The target is the phage gp6-like head-tail connector protein from Micrococcales.

Target sequence: MGDIRLLSLTIRLNDEECRTMVAMHIPEPGPLPLDKITADLRRLAGDLADRFTGVATVAQDSDTGVVEGADVVPTAQGAVRVWWMHSAEDIIVGVGDAPGWELPRTAASVEVVRAILDAAAAGLVEVGKGRGITTYRVRTPDGEAREDTHEGFLGVLLTMPWKARLRWENATPFAAGLTHN

Starting minibinder sequence: MKIIDIEVDGAEVLANRITSQGNLYILAERPNESGELEYVLLKISLKDLLRKLGLPVEGVRPAPDKKPFAPPEPGSKVRIIIDPDGKARSELVN

Here is the predicted structure of the unmutated complex.
């Protein structure tokens, strides 16, 4: 069986009626693999920085050795930000301020990240707005629609009759004609 | 409303996020065996956490952060807040 390195967590539940404290032990995570997936995602970030010069900021974070990522922030009003992060566990990609999707650490997932970036840059992201709700719809070339939702504090009170009444708009492209580049 | 505080023992928490699949990711920093600071990234299933605390799992789902990823300010713990309708969000607190 050998040694298993564990991280120890102290967890407190603060309830008005009682306080509960438990210890939790989880396996210590590994470092970011320096593999083809990492190389491909680094190359993607560099390619996007070149491609989007003057129309989006591409910020990379690679200083930790356990997680890396990029944040692609367009300057055009109404354009949708795209970000990703990855670790030994997986790749996480998201649009706007929504929570993000977990993807397995594979070459196909890198292509999903690229496809989401292409869609956002081309203004092919639909943004559905209601009171307290923002939903993003991204359709990638593989034909799958991906949807992620940002709910505000009133979203529950408004979801029953109001969900069907989202006002949908296409996001703004990062710049005119970017779909050809 | 339930409030759950998570400390990573011996570490300073730098960042966190709950994904749409209901996993909490925590970036933390701690001394290694030689005393130099090293980073760790933890992934915690929110459902497993709730089960360990004896809390209902049904209907719990991620909600967006009120403050999107601003530059992190280090903290001693991650606070998970679950409102009565099951929306879960997280933040760094001292």

All structures and effects on binding described here are computed predictions, not measurements.

The first variant is D9L/K87F. Binder Asp9 pairs backbones with target Ser8 and hydrogen-bonds to Ser8 and Thr10, while binder Lys87 bonds to the backbone of target Gly152. Predicted affinity roughly matches that of the starting design, which is retained. Leu9 keeps the backbone pairing but loses the side-chain bonds, and Phe87 only grazes target Trp162.

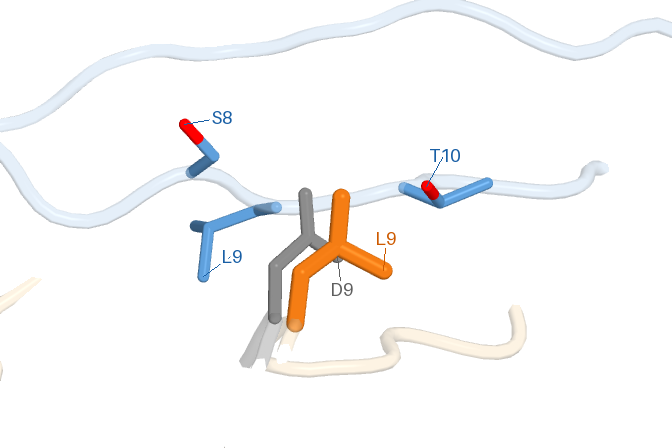
D9L, with the old side chain gray, the new one orange, and target Ser8, Leu9 and Thr10 blue. Throughout, dashed lines are the polar contacts of just the one model drawn; the description keeps to bonds found in a majority of the models.

D5W/I18W replaces binder Asp5, which pairs backbones with target Arg12, and Ile18, which brushes target Pro99. The predicted outcome is essentially no change in affinity. Trp5 keeps the pairing and lies against Arg12, while Trp18 remains marginal to the interface. Neither edit is kept.

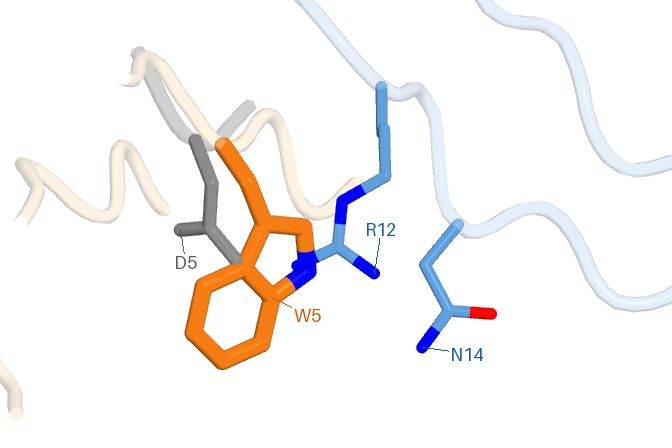
D5W, with target Arg12 and Asn14.

In T19M/Q21W, the original binder Thr19 touches target Ile92 and hydrogen-bonds to Glu102, and binder Gln21 contacts target Trp101 and bonds to the Glu102 backbone. Against the best design so far, this variant loses on predicted affinity. Both new side chains find contacts, but their bonds to Glu102 disappear, as do those from binder Ser20 to target Gly100. Nonpolar bulk probably substitutes poorly for this polar network.

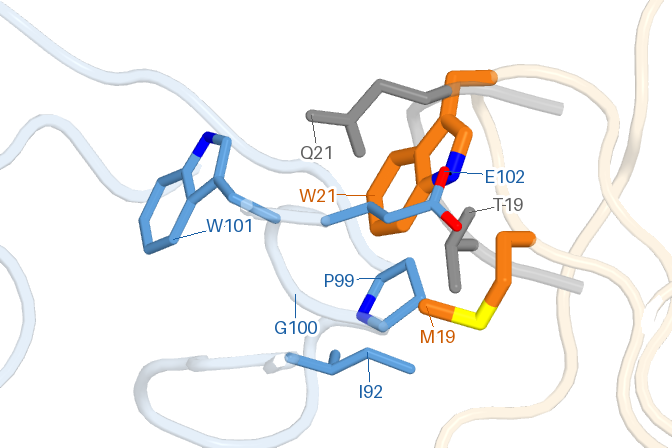
T19M/Q21W, with target Ile92, Pro99, Gly100, Trp101 and Glu102.

D9N/Q21A alters binder Asp9, beside target Ser8 and Thr10, and binder Gln21, beside target Trp101 and Glu102. Computed affinity is about level with the best design so far, which stands. Asn9 reproduces the aspartate's hydrogen bonds, suggesting that the charge is dispensable. Ala21 still touches Glu102, without bonding to it.

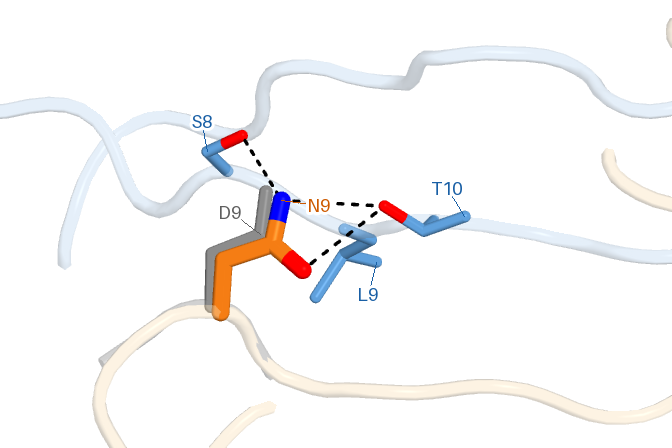
D9N, with target Ser8, Leu9 and Thr10.

Q21S/L55Y changes binder Gln21 again, together with Leu55, which rests on target Leu13. The prediction is a loss of affinity. Ser21 hardly reaches target Glu102, Tyr55 finds no stable partner, and binder Ser20 loses its backbone pairing with target Gly100. Either edit could be responsible.

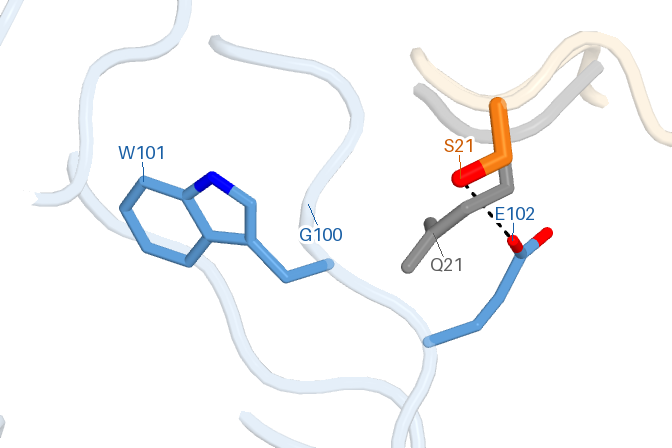
Q21S, with target Gly100, Trp101 and Glu102.

D5E/T19D edits two binder strands, at Asp5, paired with target Arg12, and at Thr19, which meets target Ile92 and Glu102. The variant loses heavily on predicted affinity. No reliable bound arrangement emerges, so its contacts cannot be read. Repulsion between Asp19 and Glu102 is a plausible cause, although Glu5 may contribute.

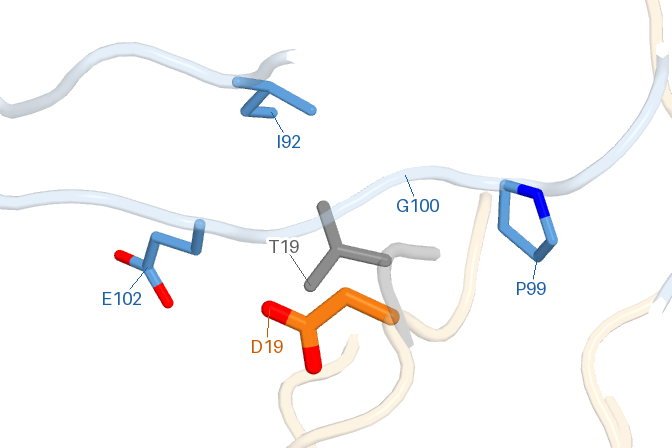
T19D, with target Ile92, Pro99, Gly100 and Glu102.

V57T/K87F replaces binder Val57, a loop residue without a lasting target contact, and Lys87, bonded to the backbone of target Gly152. Predicted affinity increases, and both edits are carried forward. Thr57 stays off the interface, Phe87 lies against target Glu151 and Gly152, and binder Glu38 gains a salt bridge to target Arg5. The aromatic packing may help, but K87F only tied when combined with D9L, so neither edit can be credited alone.

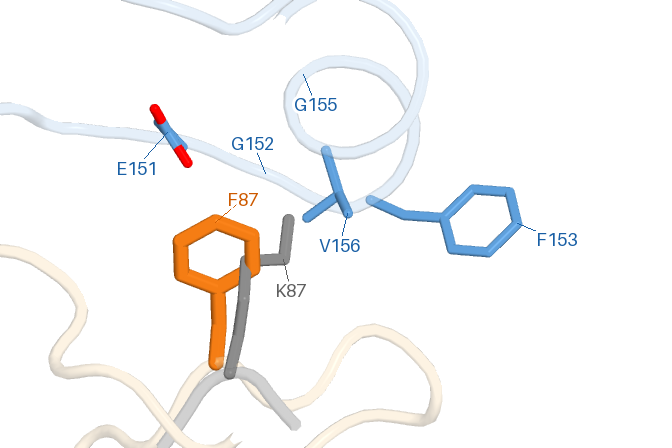
K87F, with target Glu151, Gly152 and Phe153.

In D5P/K52S, the outgoing binder Asp5 bonds to target Arg12 and Asn14, and Lys52, on the binder helix, covers target Val22 and Met24. The computed outcome is a loss of affinity. Pro5 touches Arg12 without pairing, binder Ile3 loses its backbone bond to Asn14, and Ser52 scarcely reaches Met24. Proline has no backbone NH and probably disrupts the strand pairing, while serine gives up nonpolar contact.

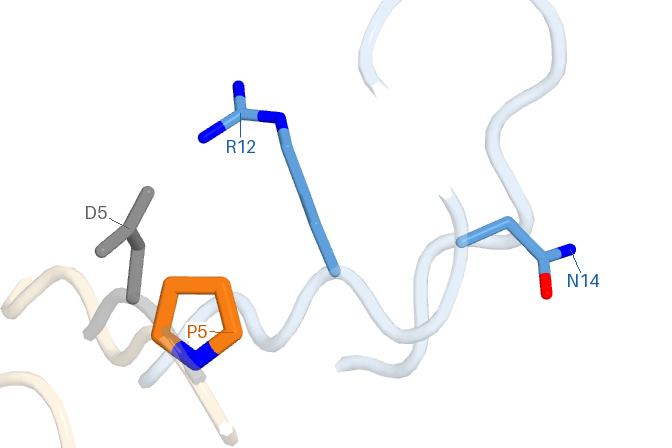
D5P, with target Arg12 and Asn14.

R17Y/D85F alters binder Arg17, which rests on target Trp83, bonds to the Pro99 backbone and sits near the like-charged Arg81, and binder Asp85, which touches target Phe153. The variant roughly ties on predicted affinity and is not kept. Tyr17 retains the Pro99 bond and Phe85 meets target Met160, but binder Ser20 loses its bonds to target Gly100. Gains and losses may cancel.

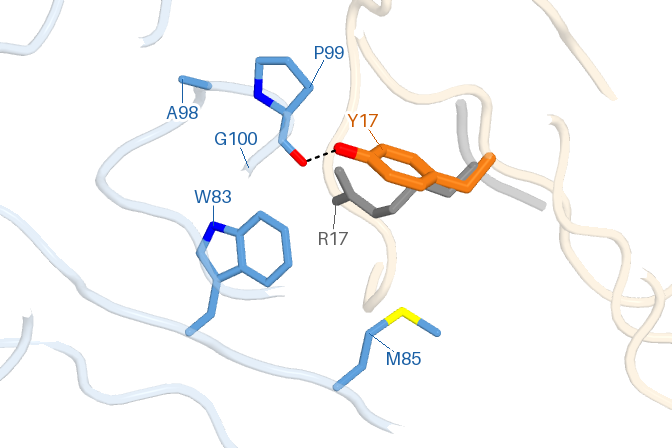
R17Y, with target Trp83, Met85 and Pro99.

I4N/Q21K replaces binder Ile4, in slight contact with target Ile11 to Leu13, and binder Gln21, which meets target Trp101 and Glu102. Modelled affinity decreases relative to the best design so far. Asn4 remains peripheral, and Lys21 keeps only packing against Glu102. Binder Lys2 and Ile3 lose their bonds to target Asp15 and Asn14, suggesting that the end of the first strand loosens.

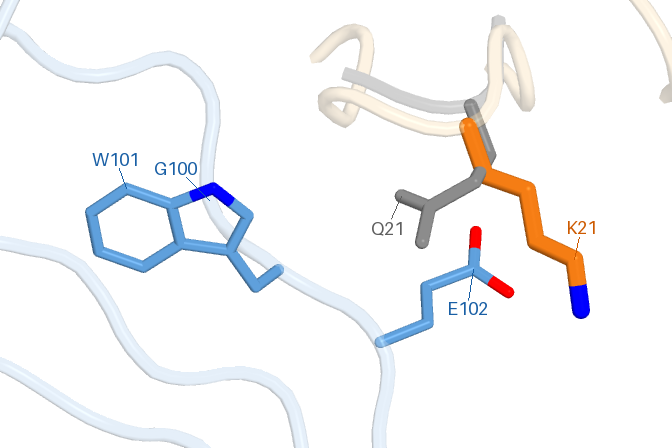
Q21K, with target Gly100, Trp101 and Glu102.

D9N/F69Y changes two binder loop residues: Asp9, bonded to target Ser8 and Thr10, and Phe69, which leans on target Met85. Little change in affinity is predicted, and neither edit is retained. Asn9 preserves the hydrogen bonds and adds contact with target Leu9, which may offset the failure of Tyr69 to stay on Met85.

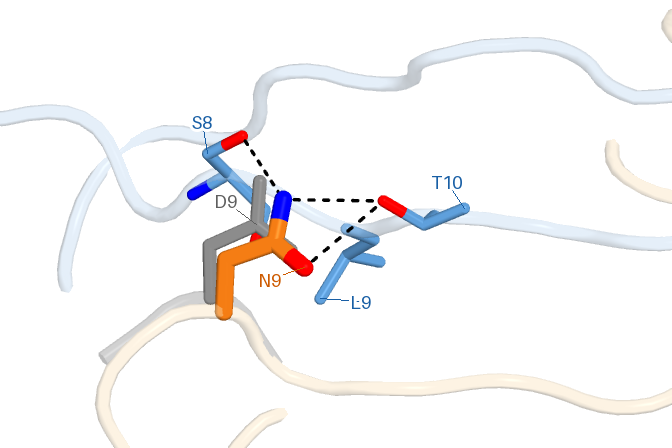
D9N, beside target Ser8, Leu9 and Thr10.

D9N/D65N combines the same edit with one at binder Asp65, which skims target Asp97. Against the best design so far, it approximately ties on computed affinity and is set aside. Asn9 again bonds to target Ser8 and Thr10, and Asn65 stays at the fringe of Asp97. Neither negative charge appears essential.

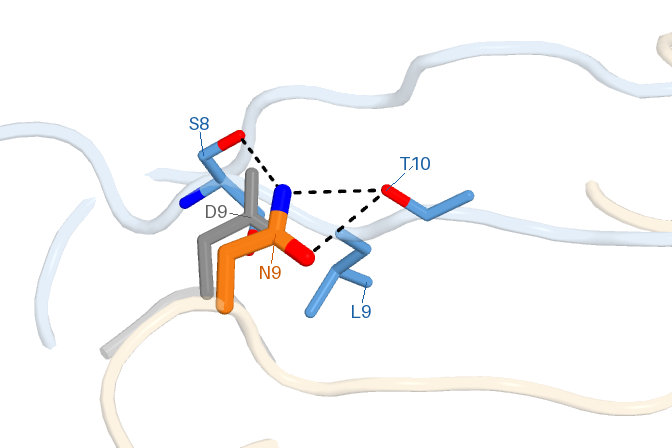
D9N, shown with target Ser8, Leu9 and Thr10.

Q21Y/A70R replaces binder Gln21, at target Trp101 and Glu102, and binder Ala70, a loop residue with no regular partner. Predicted affinity rises, making this the best design so far. Tyr21 keeps only packing against Glu102, whereas Arg70 forms salt bridges with target Asp61 and Asp63. Charge pairing with this acidic patch is the likelier explanation, though the edits are not tested separately.

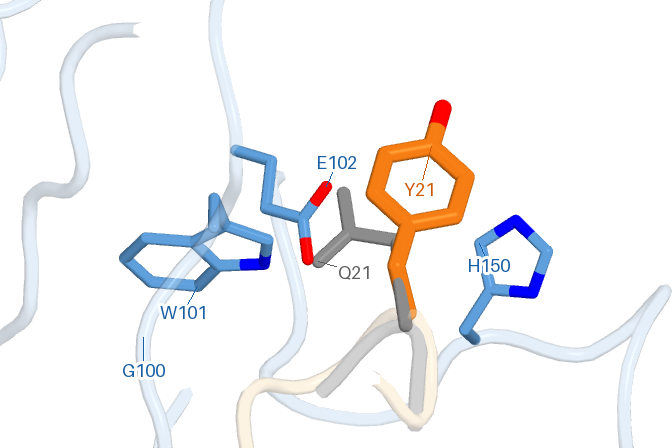
Q21Y, with target Gly100, Trp101, Glu102 and His150.

In Y25N/K67D, the original binder Tyr25 lies on target Ile92 and hydrogen-bonds to Asp90 and Glu102, while binder Lys67 just reaches target Arg81. The prediction is a large loss of affinity. The binder cannot be placed with confidence. Asparagine is probably too short to replace the tyrosine's ring and hydroxyl, but an effect of Asp67 is not excluded.

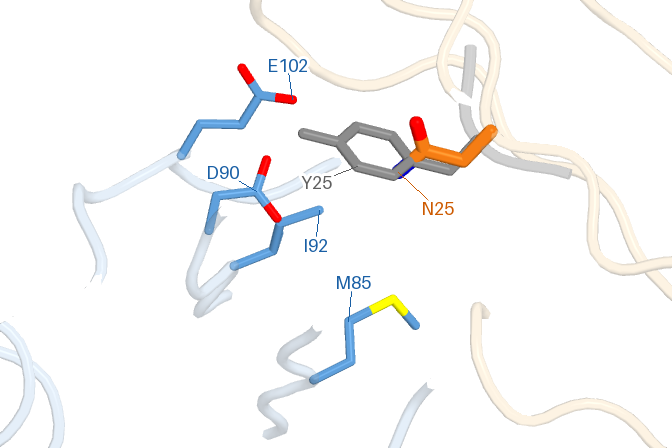
Y25N, with target Met85, Asp90, Ile92 and Glu102.

L42W/L49W enlarges binder Leu42, a strand residue against target Leu7, Leu9 and Ile26, and binder Leu49, a helix residue against target Ile11. The variant loses on modelled affinity. Trp42 contacts target Ile26 and Glu28, Trp49 contacts target Leu9 and Met24, and binder Asp9 no longer pairs with target Ser8. The large rings probably crowd the hydrophobic patch and disturb the adjacent strand.

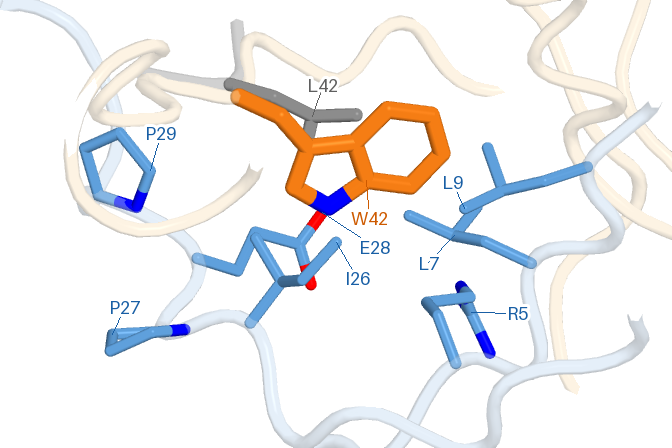
L42W, with target Leu7, Leu9, Ile26 and Glu28.

D5E/D65S alters binder Asp5 and Asp65, whose backbones now pair with target Arg12 and Asp97, respectively. Expected affinity falls below that of the best design so far. Glu5 keeps its pairing, but Ser65 only brushes Asp97. That lost bond may explain the decline, although D5E also appeared in an earlier losing variant.

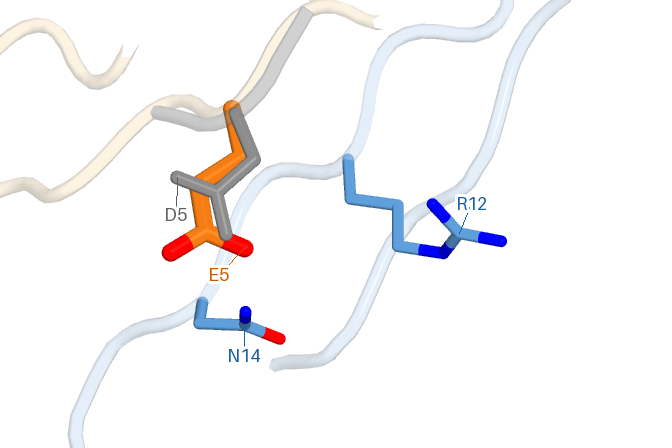
D5E, with target Arg12 and Asn14.

D9L/V40M replaces binder Asp9, bonded to target Ser8 and Thr10, and binder Val40, which touches target Leu7 and Glu28. The computed outcome is about the same affinity, and the edits are dropped. Binder Leu9 keeps the Ser8 pairing, and Met40 spans target Leu7 and Pro29. Nearby nonpolar contacts rearrange, apparently without net benefit.

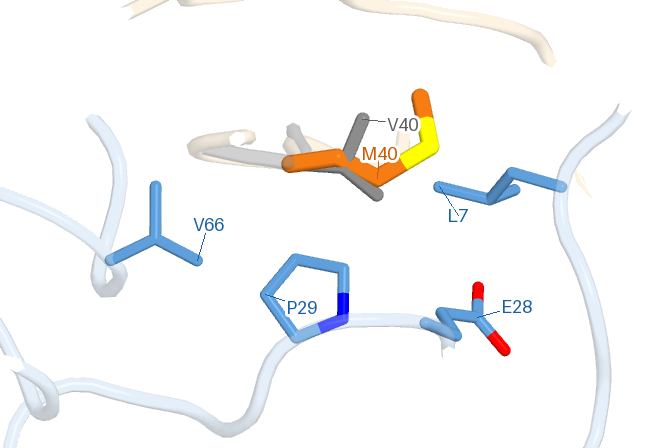
V40M, with target Leu7, Glu28, Pro29 and Val66.

Y21Q/P72G returns binder Tyr21, which rests on target Glu102, to glutamine and replaces binder Pro72, a loop residue off the interface. This variant wins on predicted affinity, and both edits are kept. Gln21 regains target Trp101 and the bond to the Glu102 backbone. Gly72 finds no stable partner, but binder Pro71 now meets target Thr64, while binder Arg70 loses target Asp63. The restored bond, a more flexible loop or both may account for the gain.

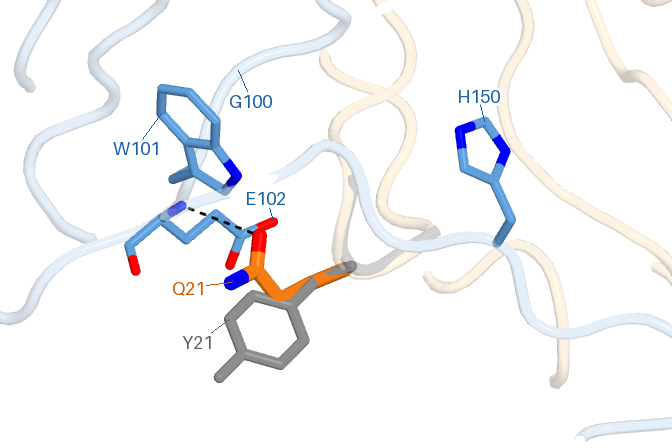
Y21Q, with target Gly100, Trp101, Glu102 and His150.

The best design overall carries V57T/A70R/P72G/K87F. Its predicted affinity is far above that of the start, and its interface is modelled with confidence.

Final minibinder sequence: MKIIDIEVDGAEVLANRITSQGNLYILAERPNESGELEYVLLKISLKDLLRKLGLPTEGVRPAPDKKPFRPGEPGSKVRIIIDPDGFARSELVN

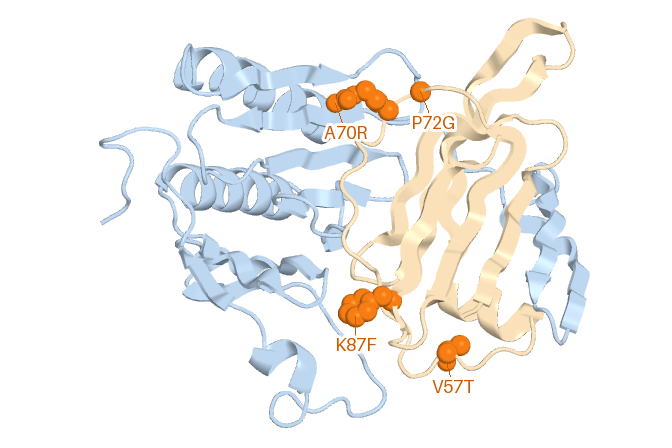
The final complex, with the target pale blue, the binder pale orange and the side chains that differ from the start as orange spheres.

The predictions favor a binder whose positions 3, 5, 7 and 9 pair backbones with target Asn14, Arg12, Thr10 and Ser8. Position 9 accepts aspartate, asparagine or leucine, and position 5 accepts aspartate or tryptophan, whereas variants with proline or glutamate at 5 fare worse. Alongside, medium-sized aliphatic side chains at binder positions 42, 49, 53 and 55 cover target Leu7, Leu9, Ile11 and Leu13. A second patch, around target Asp90, Ile92 and Glu102, suits the hydrogen-bond donors Thr19 and Tyr25 and the positive Lys43 of the binder, with glutamine a good but not obligatory choice at 21.

At the periphery, the favored design places Arg70 by acidic target residues, finally Asp71, and Phe87 against target Ile133 and Trp162, although each arrived with a second edit. The predictions argue against acid or methionine at binder position 19, a short side chain at 25, and paired tryptophans at 42 and 49, with the caution that every variant changes two positions at once.